The target is a DUF2170 family protein from Oceanospirillales, possibly a single domain of it. Its site combines strands bearing hydrophobic side chains, an acidic loop and a glutamate-rich helix. The binder is a 119-residue nanobody, numbered sequentially rather than by an antibody scheme.

Target: MESFNELTLFIAEAEFNGHTFNCLPFDGEQEVLQVLVSDLDEIPVYVTVTEEQILCIGYLFNESEIREEQRPQLHEQMLEANVAMPLSSFAKIGNQYAVYGALSRTSKPENILREIVVLAQNARDALEALEEYLA

Starting nanobody: QVQLVESGGGLVQAGGTLKLSCAASGSISRVLSMAWYRQAPGKQRELVASIFRGGTEFYADSVKGRFTISKDNAENTLYLRMNSLKPEDTAVYYCKASLYRDGSFEDYWGQGTQVTVSS

In silico complex, binder last:
């Protein structure tokens, strides 16, 4: 995809593995597309295009929501899980924990849809796996 | 064991305002999102607006700038303020809550409230 607008129209009209997508673009210092994947729409996927890459982000919880005494164990589990998690990794962005994925700007359109869907599923799976660390 | 009850629907003149409420009761744990959907006669149910964990919001293109979703966490109540209503906003409006509980994701729906916008 060559531009944010082309990406937006492509995702909004797409179907991938039985999923459809509801999209809301918004402006700011960087253009961001909020994407709701059908049947996985509890956690939105944020998609942005930078000079080098397409980024996909699914926010999980704020650091204020964790059991503070278990913070080291949470971080260890996230680092270990990154090895096995398909197409996404855990990240901390400011005070938010997230699943995060990055694609080349030249990625095939199908792979962009796959990244979004897999990341949405990973975010759901992460909430299940990490529930014990939340207050 | 979670119940959602919508209220605030009714008949309103085009250009008018309504505020819908959705009261949630029962065992609530780890609410991921709450949303408003609507279904007009002869059409499929469509997403109108969502509010997510952390407070970010989604709006369908057809309502962006006119409708505002909000949530009162102390009251477990979801709101939809609808301004500048149009006849095409006429529909039954449904509240949805998506929860994470006991290791599984659960969706709950209200029974709906009618909104009718006259020209």
């Amino acid at each position: 995809m060559e531009s944010f607008n082309e990406l937006t129209l492509f995702i909004a009209e797409a179907e991938f593995n039985g999923h459809t997508f509801n999209c809301l673009p918004f402006d700011g210092e960087q253009e961001v597309l909020q994407v709701l994947v059908s049947d996985l729409d509890e956690i939105p996927v944020y998609v942005t295009v930078t000079e080098e890459q397409i980024l996909c982000i699914g926010y999980l919880f704020n650091e204020s929501e964790i059991r503070e005494e278990q913070r080291p164990q949470l971080h260890e589990q996230m680092l270990e899980a990154n090895v096995a998690m398909p197409l996404s990794s855990f990240a901390k962005i400011g005070n938010q924990y997230a699943v995060y994925g990055a694609l080349s700007r030249t990625s095939k359109p199908e792979n962009i849809l796959r990244e979004i869907v897999v990341l949405a599923q990973n975010a759901r799976d992460a909430l299940e796996a990490l529930e014990e660390y939340l207050a | 064991q979670v119940q959602l009850v919508e209220s605030g629907g009714g008949l309103v003149q085009a250009g008018g305002t309504l505020k819908l409420s959705c009261a949630a009761s029962g065992s609530i744990s780890r609410v991921l999102s709450m949303a408003w959907y609507r279904q007009a006669p002869g059409k499929q149910r469509e997403l109108v607006a969502s509010i997510f964990r952390g407070g970010t919001e989604f709006y369908a293109d057809s309502v962006k700038g006119r409708f505002t979703i909000s949530k009162d966490n102390a009251e477990n109540t979801l709101y939809l303020r609808m301004n500048s209503l149009k006849p095409e906003d006429t529909a039954v409006y449904y509240c949805k809550a998506s929860l994470y509980r006991d290791g599984s994701f659960e969706d709950y729906w209200g029974q709906g409230t009618q909104v009718t916008v006259s020209s």

Nothing here is measured: all structures and effects on binding are computed predictions. Each candidate is compared with the parent sequence, the best design so far, beginning with the starting nanobody.

The first candidate combines F52->K and G103->N. Binder F52, in CDR2, rests on target L36 and P44, while G103, in CDR3, grazes target E128 and E131. According to the prediction, it binds worse than the parent sequence. No reliable pose emerges, possibly because lysine puts a charge on a hydrophobic patch.

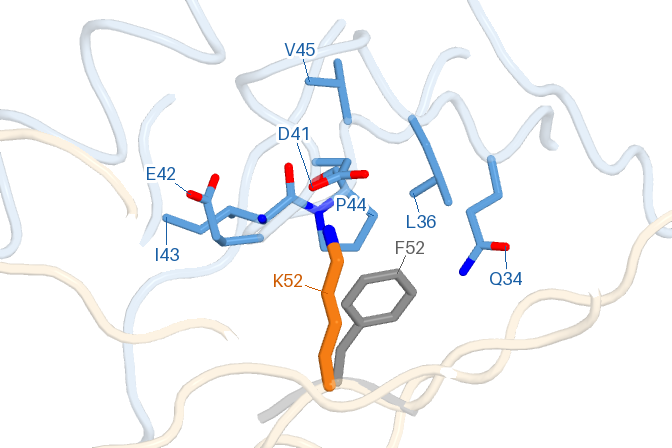
F52->K laid onto the parent's pose near target L36 and P44, with the old side chain gray, the new one orange and target residues blue. Throughout, dashed lines are the polar contacts of just the one model drawn; the text counts only contacts that most of the models share.

Next come F52->Y and Y100->P. In CDR3, Y100 lies against target L127, E128 and E131, hydrogen bonding to E131 and the E128 backbone. These edits yield a looser predicted binder. Its placement is uncertain; proline could distort the loop, or the added hydroxyl could suit the patch poorly.

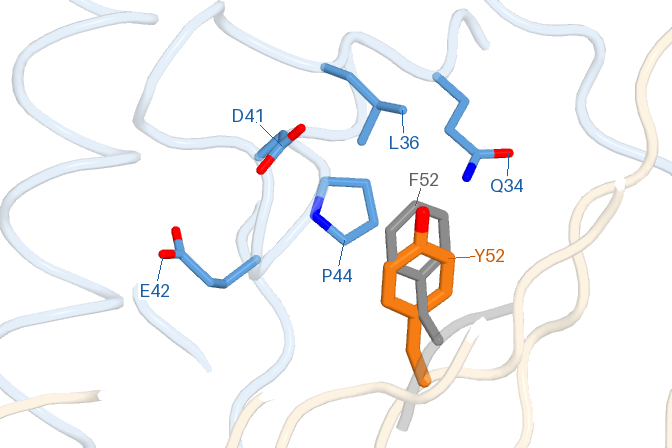
F52->Y beside target L36, E42 and P44.

S33->A, F52->I and F58->I follow. S33, in CDR1, skims target D41 and E42, and F58, in CDR2, covers target N22, C23, L24 and L36. The expected effect on affinity is detrimental. The model cannot settle the complex, perhaps because branched isoleucines cover the strands less well than flat rings.

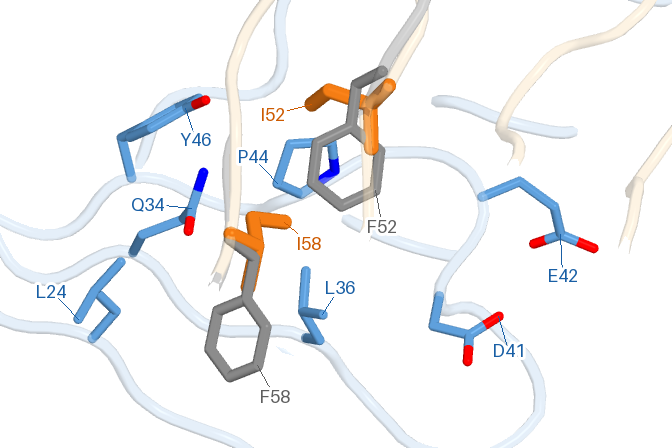
F58->I and F52->I laid onto the parent's pose near target L24, L36 and P44.

R53->L and Y100->R alter CDR2's salt bridge to target E65 and the tyrosine on the helix. The variant shows reduced binding in the model. It has no dependable pose. Leucine cannot keep the salt bridge, a loss that arginine near the acidic helix apparently does not offset.

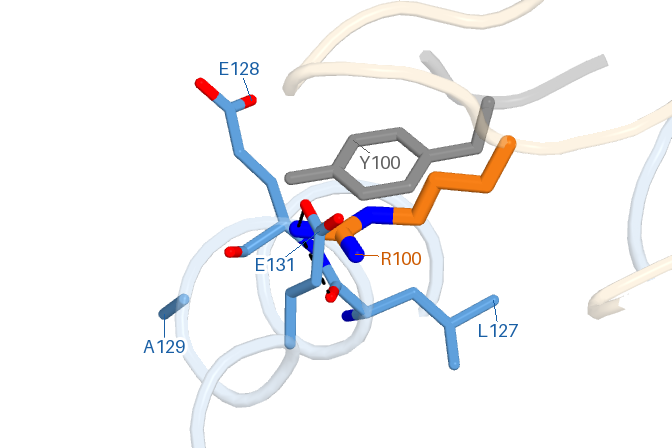
Y100->R beside target L127, E128 and E131.

F52->Y returns with T56->I and E57->L, all in CDR2. T56 hydrogen bonds to target Y46, and E57 brushes target L24 and Q34. Predicted engagement of the target wanes. The docking is unresolved, though isoleucine lacks the hydroxyl that could bond to Y46.

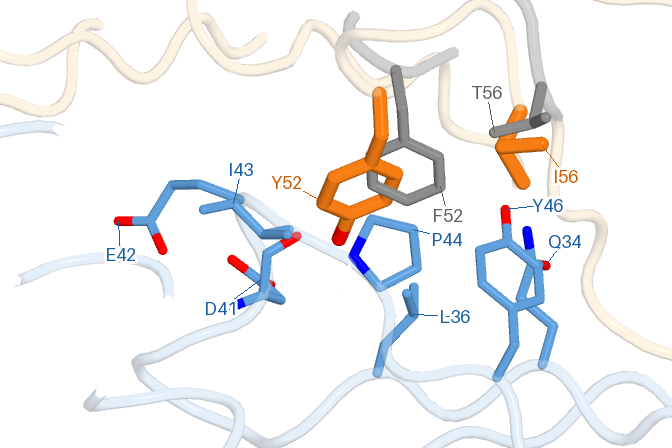
F52->Y and T56->I laid onto the parent's pose near target L36, P44 and Y46.

Another candidate joins F52->Y and Y100->R with F105->W. In CDR3, F105 leans on target R124 and E128. The prediction has it binding worse than the parent sequence. With no trustworthy pose, crowding by the larger rings is only a guess.

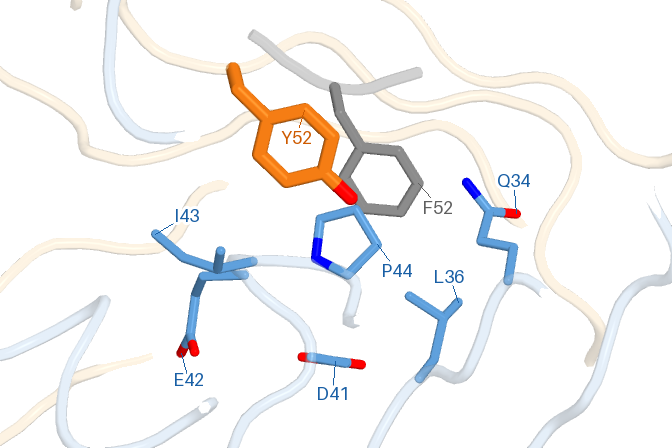
F52->Y among target Q34, L36 and P44.

F52->Y and Y100->R are then tried as a pair, changing the contacts with target L36, P44 and the helix. They yield a looser binder in the model. The pose is again uncertain, so the preceding setback does not require tryptophan at 105.

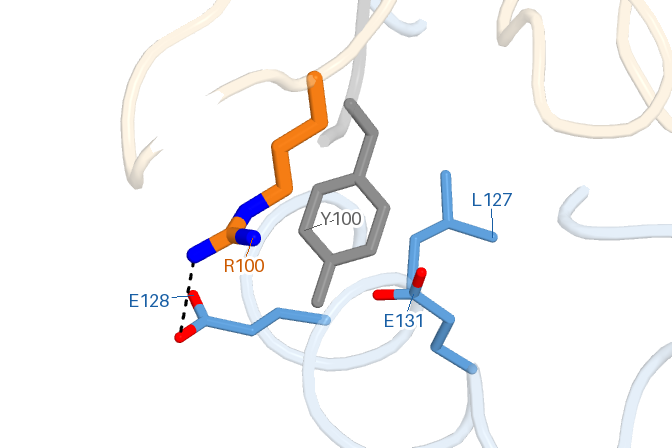
Y100->R near target L127, E128 and E131.

F52->Y with Y100->W keeps aromatic rings at those same two contacts. The computed effect on affinity is detrimental. No convincing complex forms, suggesting that aromatic character alone is insufficient. F52->Y is a recurring suspect, but is never tested alone.

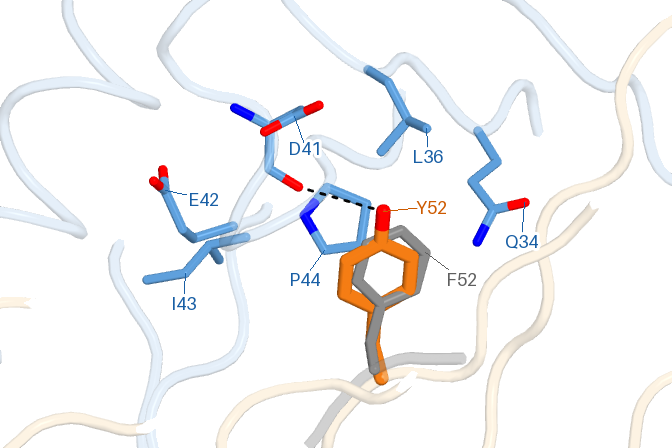
F52->Y next to target L36, D41 and P44.

R30->Y accompanies F52->E. In CDR1, R30 touches target L134 and hydrogen bonds to the backbone of L134 and A135. The variant shows reduced predicted binding. Its position is unresolved; glutamate would plausibly be unwelcome on a hydrophobic patch next to target D41 and E42.

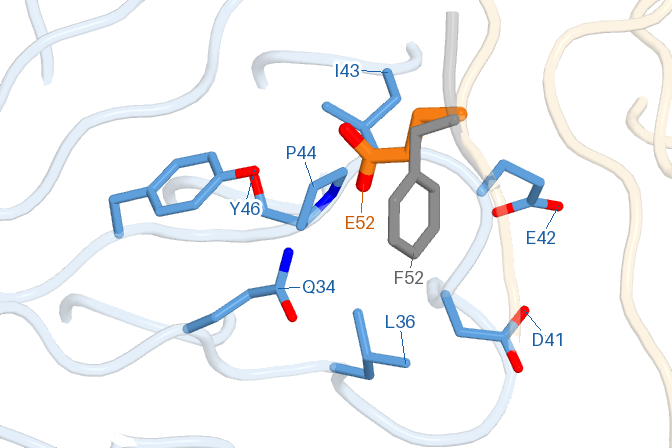
F52->E laid onto the parent's pose near target L36, D41, E42 and P44.

S104->P and F105->R change neighbors in CDR3, where S104 grazes target E128 and F105 rests on R124 and E128. Predicted engagement intensifies greatly, and this becomes the parent sequence. R105 forms a salt bridge with target E42, despite lying near the like-charged R124, while P104 still makes little contact. Binder R30 gains a salt bridge to E131 and S33 settles against E42, although R30's contacts with L134 and A135 weaken and T56 loses its bond to Y46. Better charge pairing may explain the gain, and proline may also stiffen the loop.

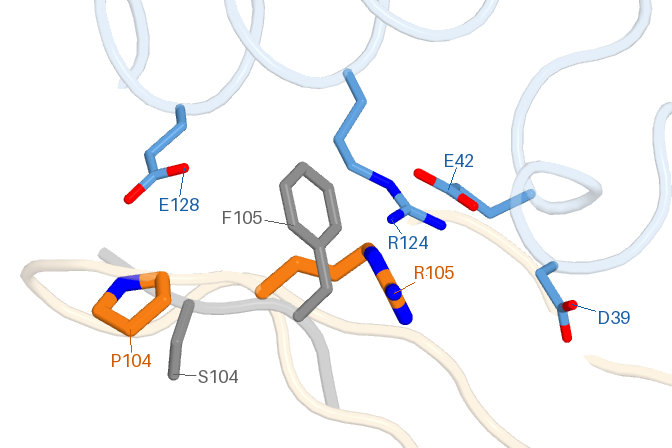
F105->R and S104->P beside target E42, R124 and E128.

E57->L is next paired with F58->Y. In this parent, E57's backbone bonds to target Q34, and F58 covers target N22, C23, L24, Q34 and L36. According to the prediction, the variant binds better, so both edits are kept. L57 preserves the backbone bond, and Y58 adds a hydrogen bond to N22 while staying on L24 and L36. Binder R30 recovers its hold on L134 and A135. The new hydroxyl may help, as may removing an acid near an acidic target.

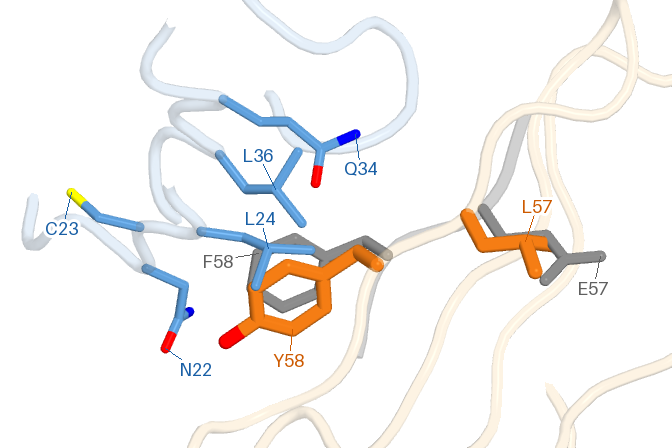
F58->Y and E57->L beside target N22, L24, Q34 and L36.

R53->V and R105->D replace the arginines paired with target E65 and E42; R53 also bonds to the target L60 backbone. They yield a far looser predicted binder. No reliable pose remains, probably because both salt bridges go and aspartate faces an acidic surface.

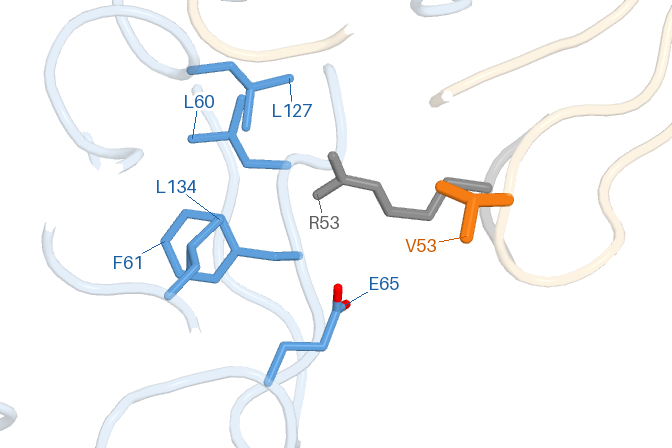
R53->V laid onto the parent's pose near target L60, F61 and E65.

T56->N comes with Y100->I. Here T56 again bonds to target Y46, and Y100 lies on target L127, E128 and E131, bonding to the E128 backbone. The expected effect on affinity is beneficial, and both edits carry forward. N56 keeps the bond to Y46. I100 contacts L127 and E131 without tyrosine's hydrogen bond, while the binder's R105 backbone gains one to E128. A compact hydrophobic side chain may let CDR3 sit better against the helix.

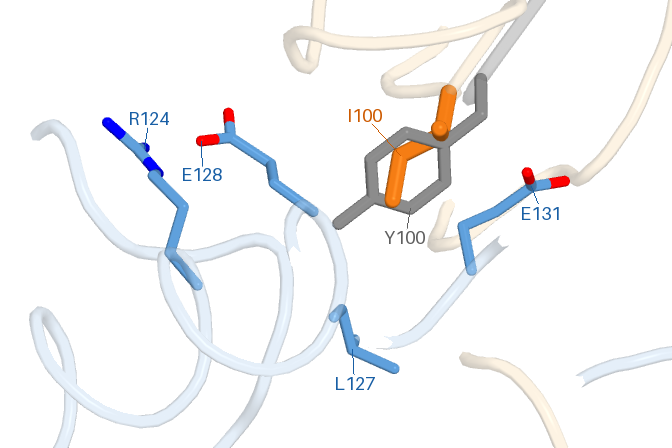
Y100->I beside target L127, E128 and E131.

F52->L and R105->T change the ring on target L36, E42 and P44 and the arginine spanning target E42, R124 and E128. The variant shows sharply reduced binding in the model. It cannot be placed with confidence, and both smaller side chains may fall short of their partners.

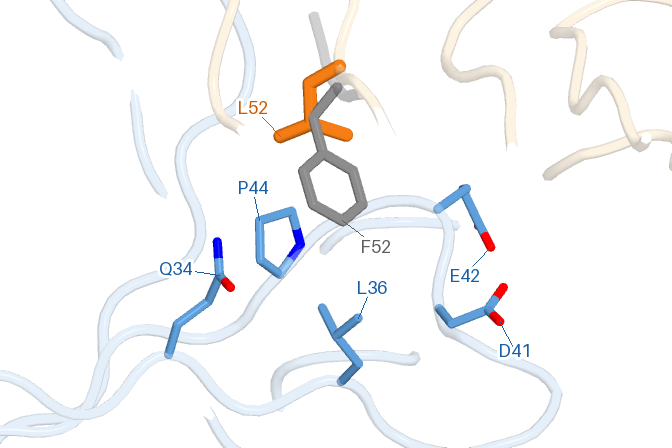
F52->L laid onto the parent's pose near target L36, E42 and P44.

Y58->R and G103->S alter the ring on target N22, L24 and L36 and the glycine skimming target E128. Predicted engagement wanes steeply. The complex is unresolved; arginine may cover the leucines poorly, or the loop may need glycine's flexibility.

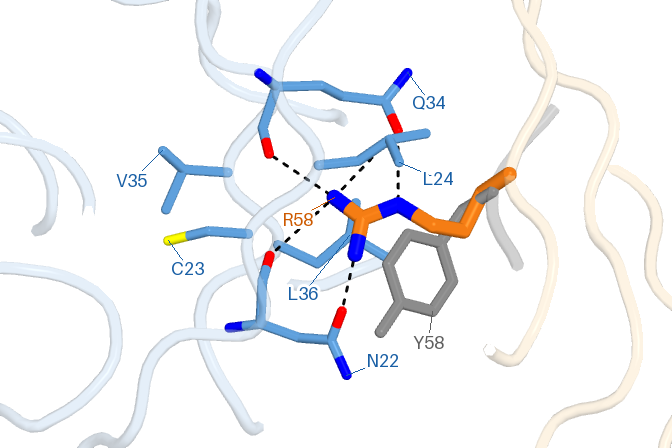
Y58->R beside target N22, L24 and L36.

S50->N is combined with S98->E. S50, in CDR2, just reaches target L36, and S98, in CDR3, sits against target E42. The prediction has this candidate binding far worse than the parent sequence. No dependable pose appears, and repulsion between the new glutamate and the acidic loop is a likely contributor.

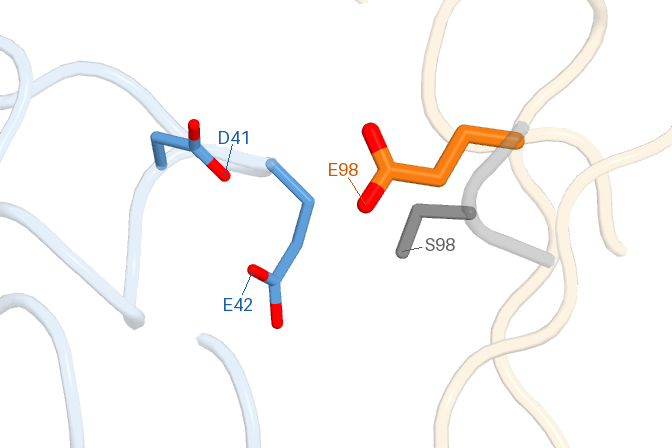
S98->E beside target D41 and E42.

P104->S, R105->Y and E106->Y rework CDR3. P104 grazes target E128, R105 pairs with target E42 and lies on R124 and E128, and E106 has no lasting contact. These edits yield a tighter predicted binder, which becomes the parent sequence. Y105 hydrogen bonds to E42 and keeps the packing and the backbone bond to E128, with no like charge beside R124. The backbones of binder D102 and G103 now bond to E131, and R30 switches its salt bridge from E131 to E65. S104 and Y106 contribute little direct contact, but may act through loop shape or the loss of an acid.

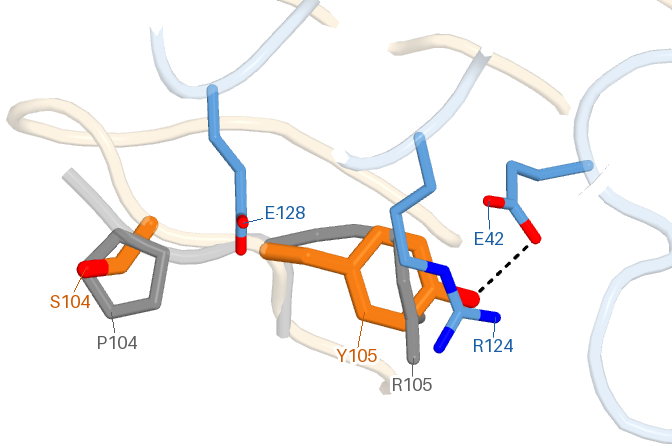
R105->Y and P104->S beside target E42, R124 and E128.

L32->P and G103->D follow. L32, in CDR1, touches target E42 and L127, and G103's backbone bonds to target E131. The expected effect on affinity is strongly detrimental. P32 retains only L127, and D103 loses the backbone bond. Some new helix contacts appear, but binder R30, Y37 and R53 lose their bonds to E65, D41 and the L60 backbone, respectively. Both loops probably shift, with proline constraining one and aspartate repelled by the helix in the other.

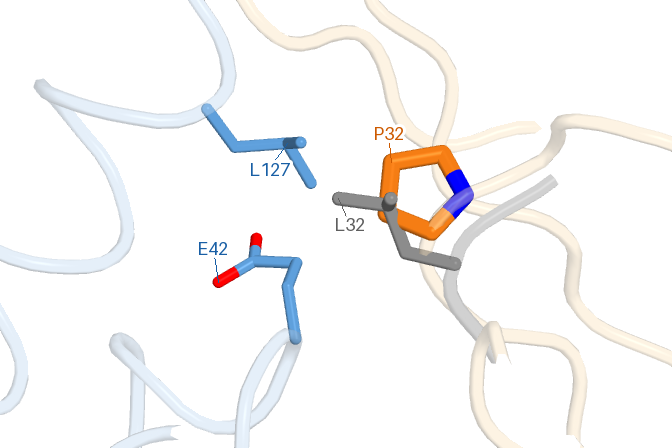
L32->P beside target E42 and L127.

The best design overall is therefore the standing parent sequence, carrying T56->N, E57->L, F58->Y, Y100->I, F105->Y and E106->Y relative to the start. It is predicted to bind far better than the starting nanobody, with a confidently modelled interface.

Final nanobody: QVQLVESGGGLVQAGGTLKLSCAASGSISRVLSMAWYRQAPGKQRELVASIFRGGNLYYADSVKGRFTISKDNAENTLYLRMNSLKPEDTAVYYCKASLIRDGSYYDYWGQGTQVTVSS

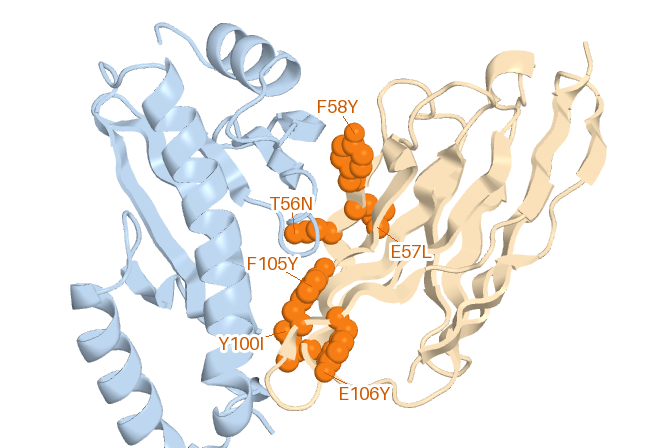
The whole final complex, with the target pale blue, the binder pale orange and side chains that differ from the start as orange spheres.

The predictions favor a binder that covers the target's hydrophobic patches with rings and meets its acids with bases or hydrogen bond donors. On the strands and adjoining loop, that means binder F52 over L36 and P44, Y58 over L24 and L36 with a bond to N22, and a small polar residue at 56 for Y46. Binder R30 and R53 pair with target E65, while Y37 and K96 hold D41. Along the helix, the favored arrangement has hydrophobic L32 and I100 on L127, glycine at 103 bonding to E131, and a side chain at 105 able to reach and bond to E42, either tyrosine or arginine.

The predictions disfavor candidates that replace F52, R53 or G103, put acids at 98, 103 or 105, or put proline at 32 or 100. Every candidate carries several edits, so these preferences are inferences from combinations rather than established effects of single residues.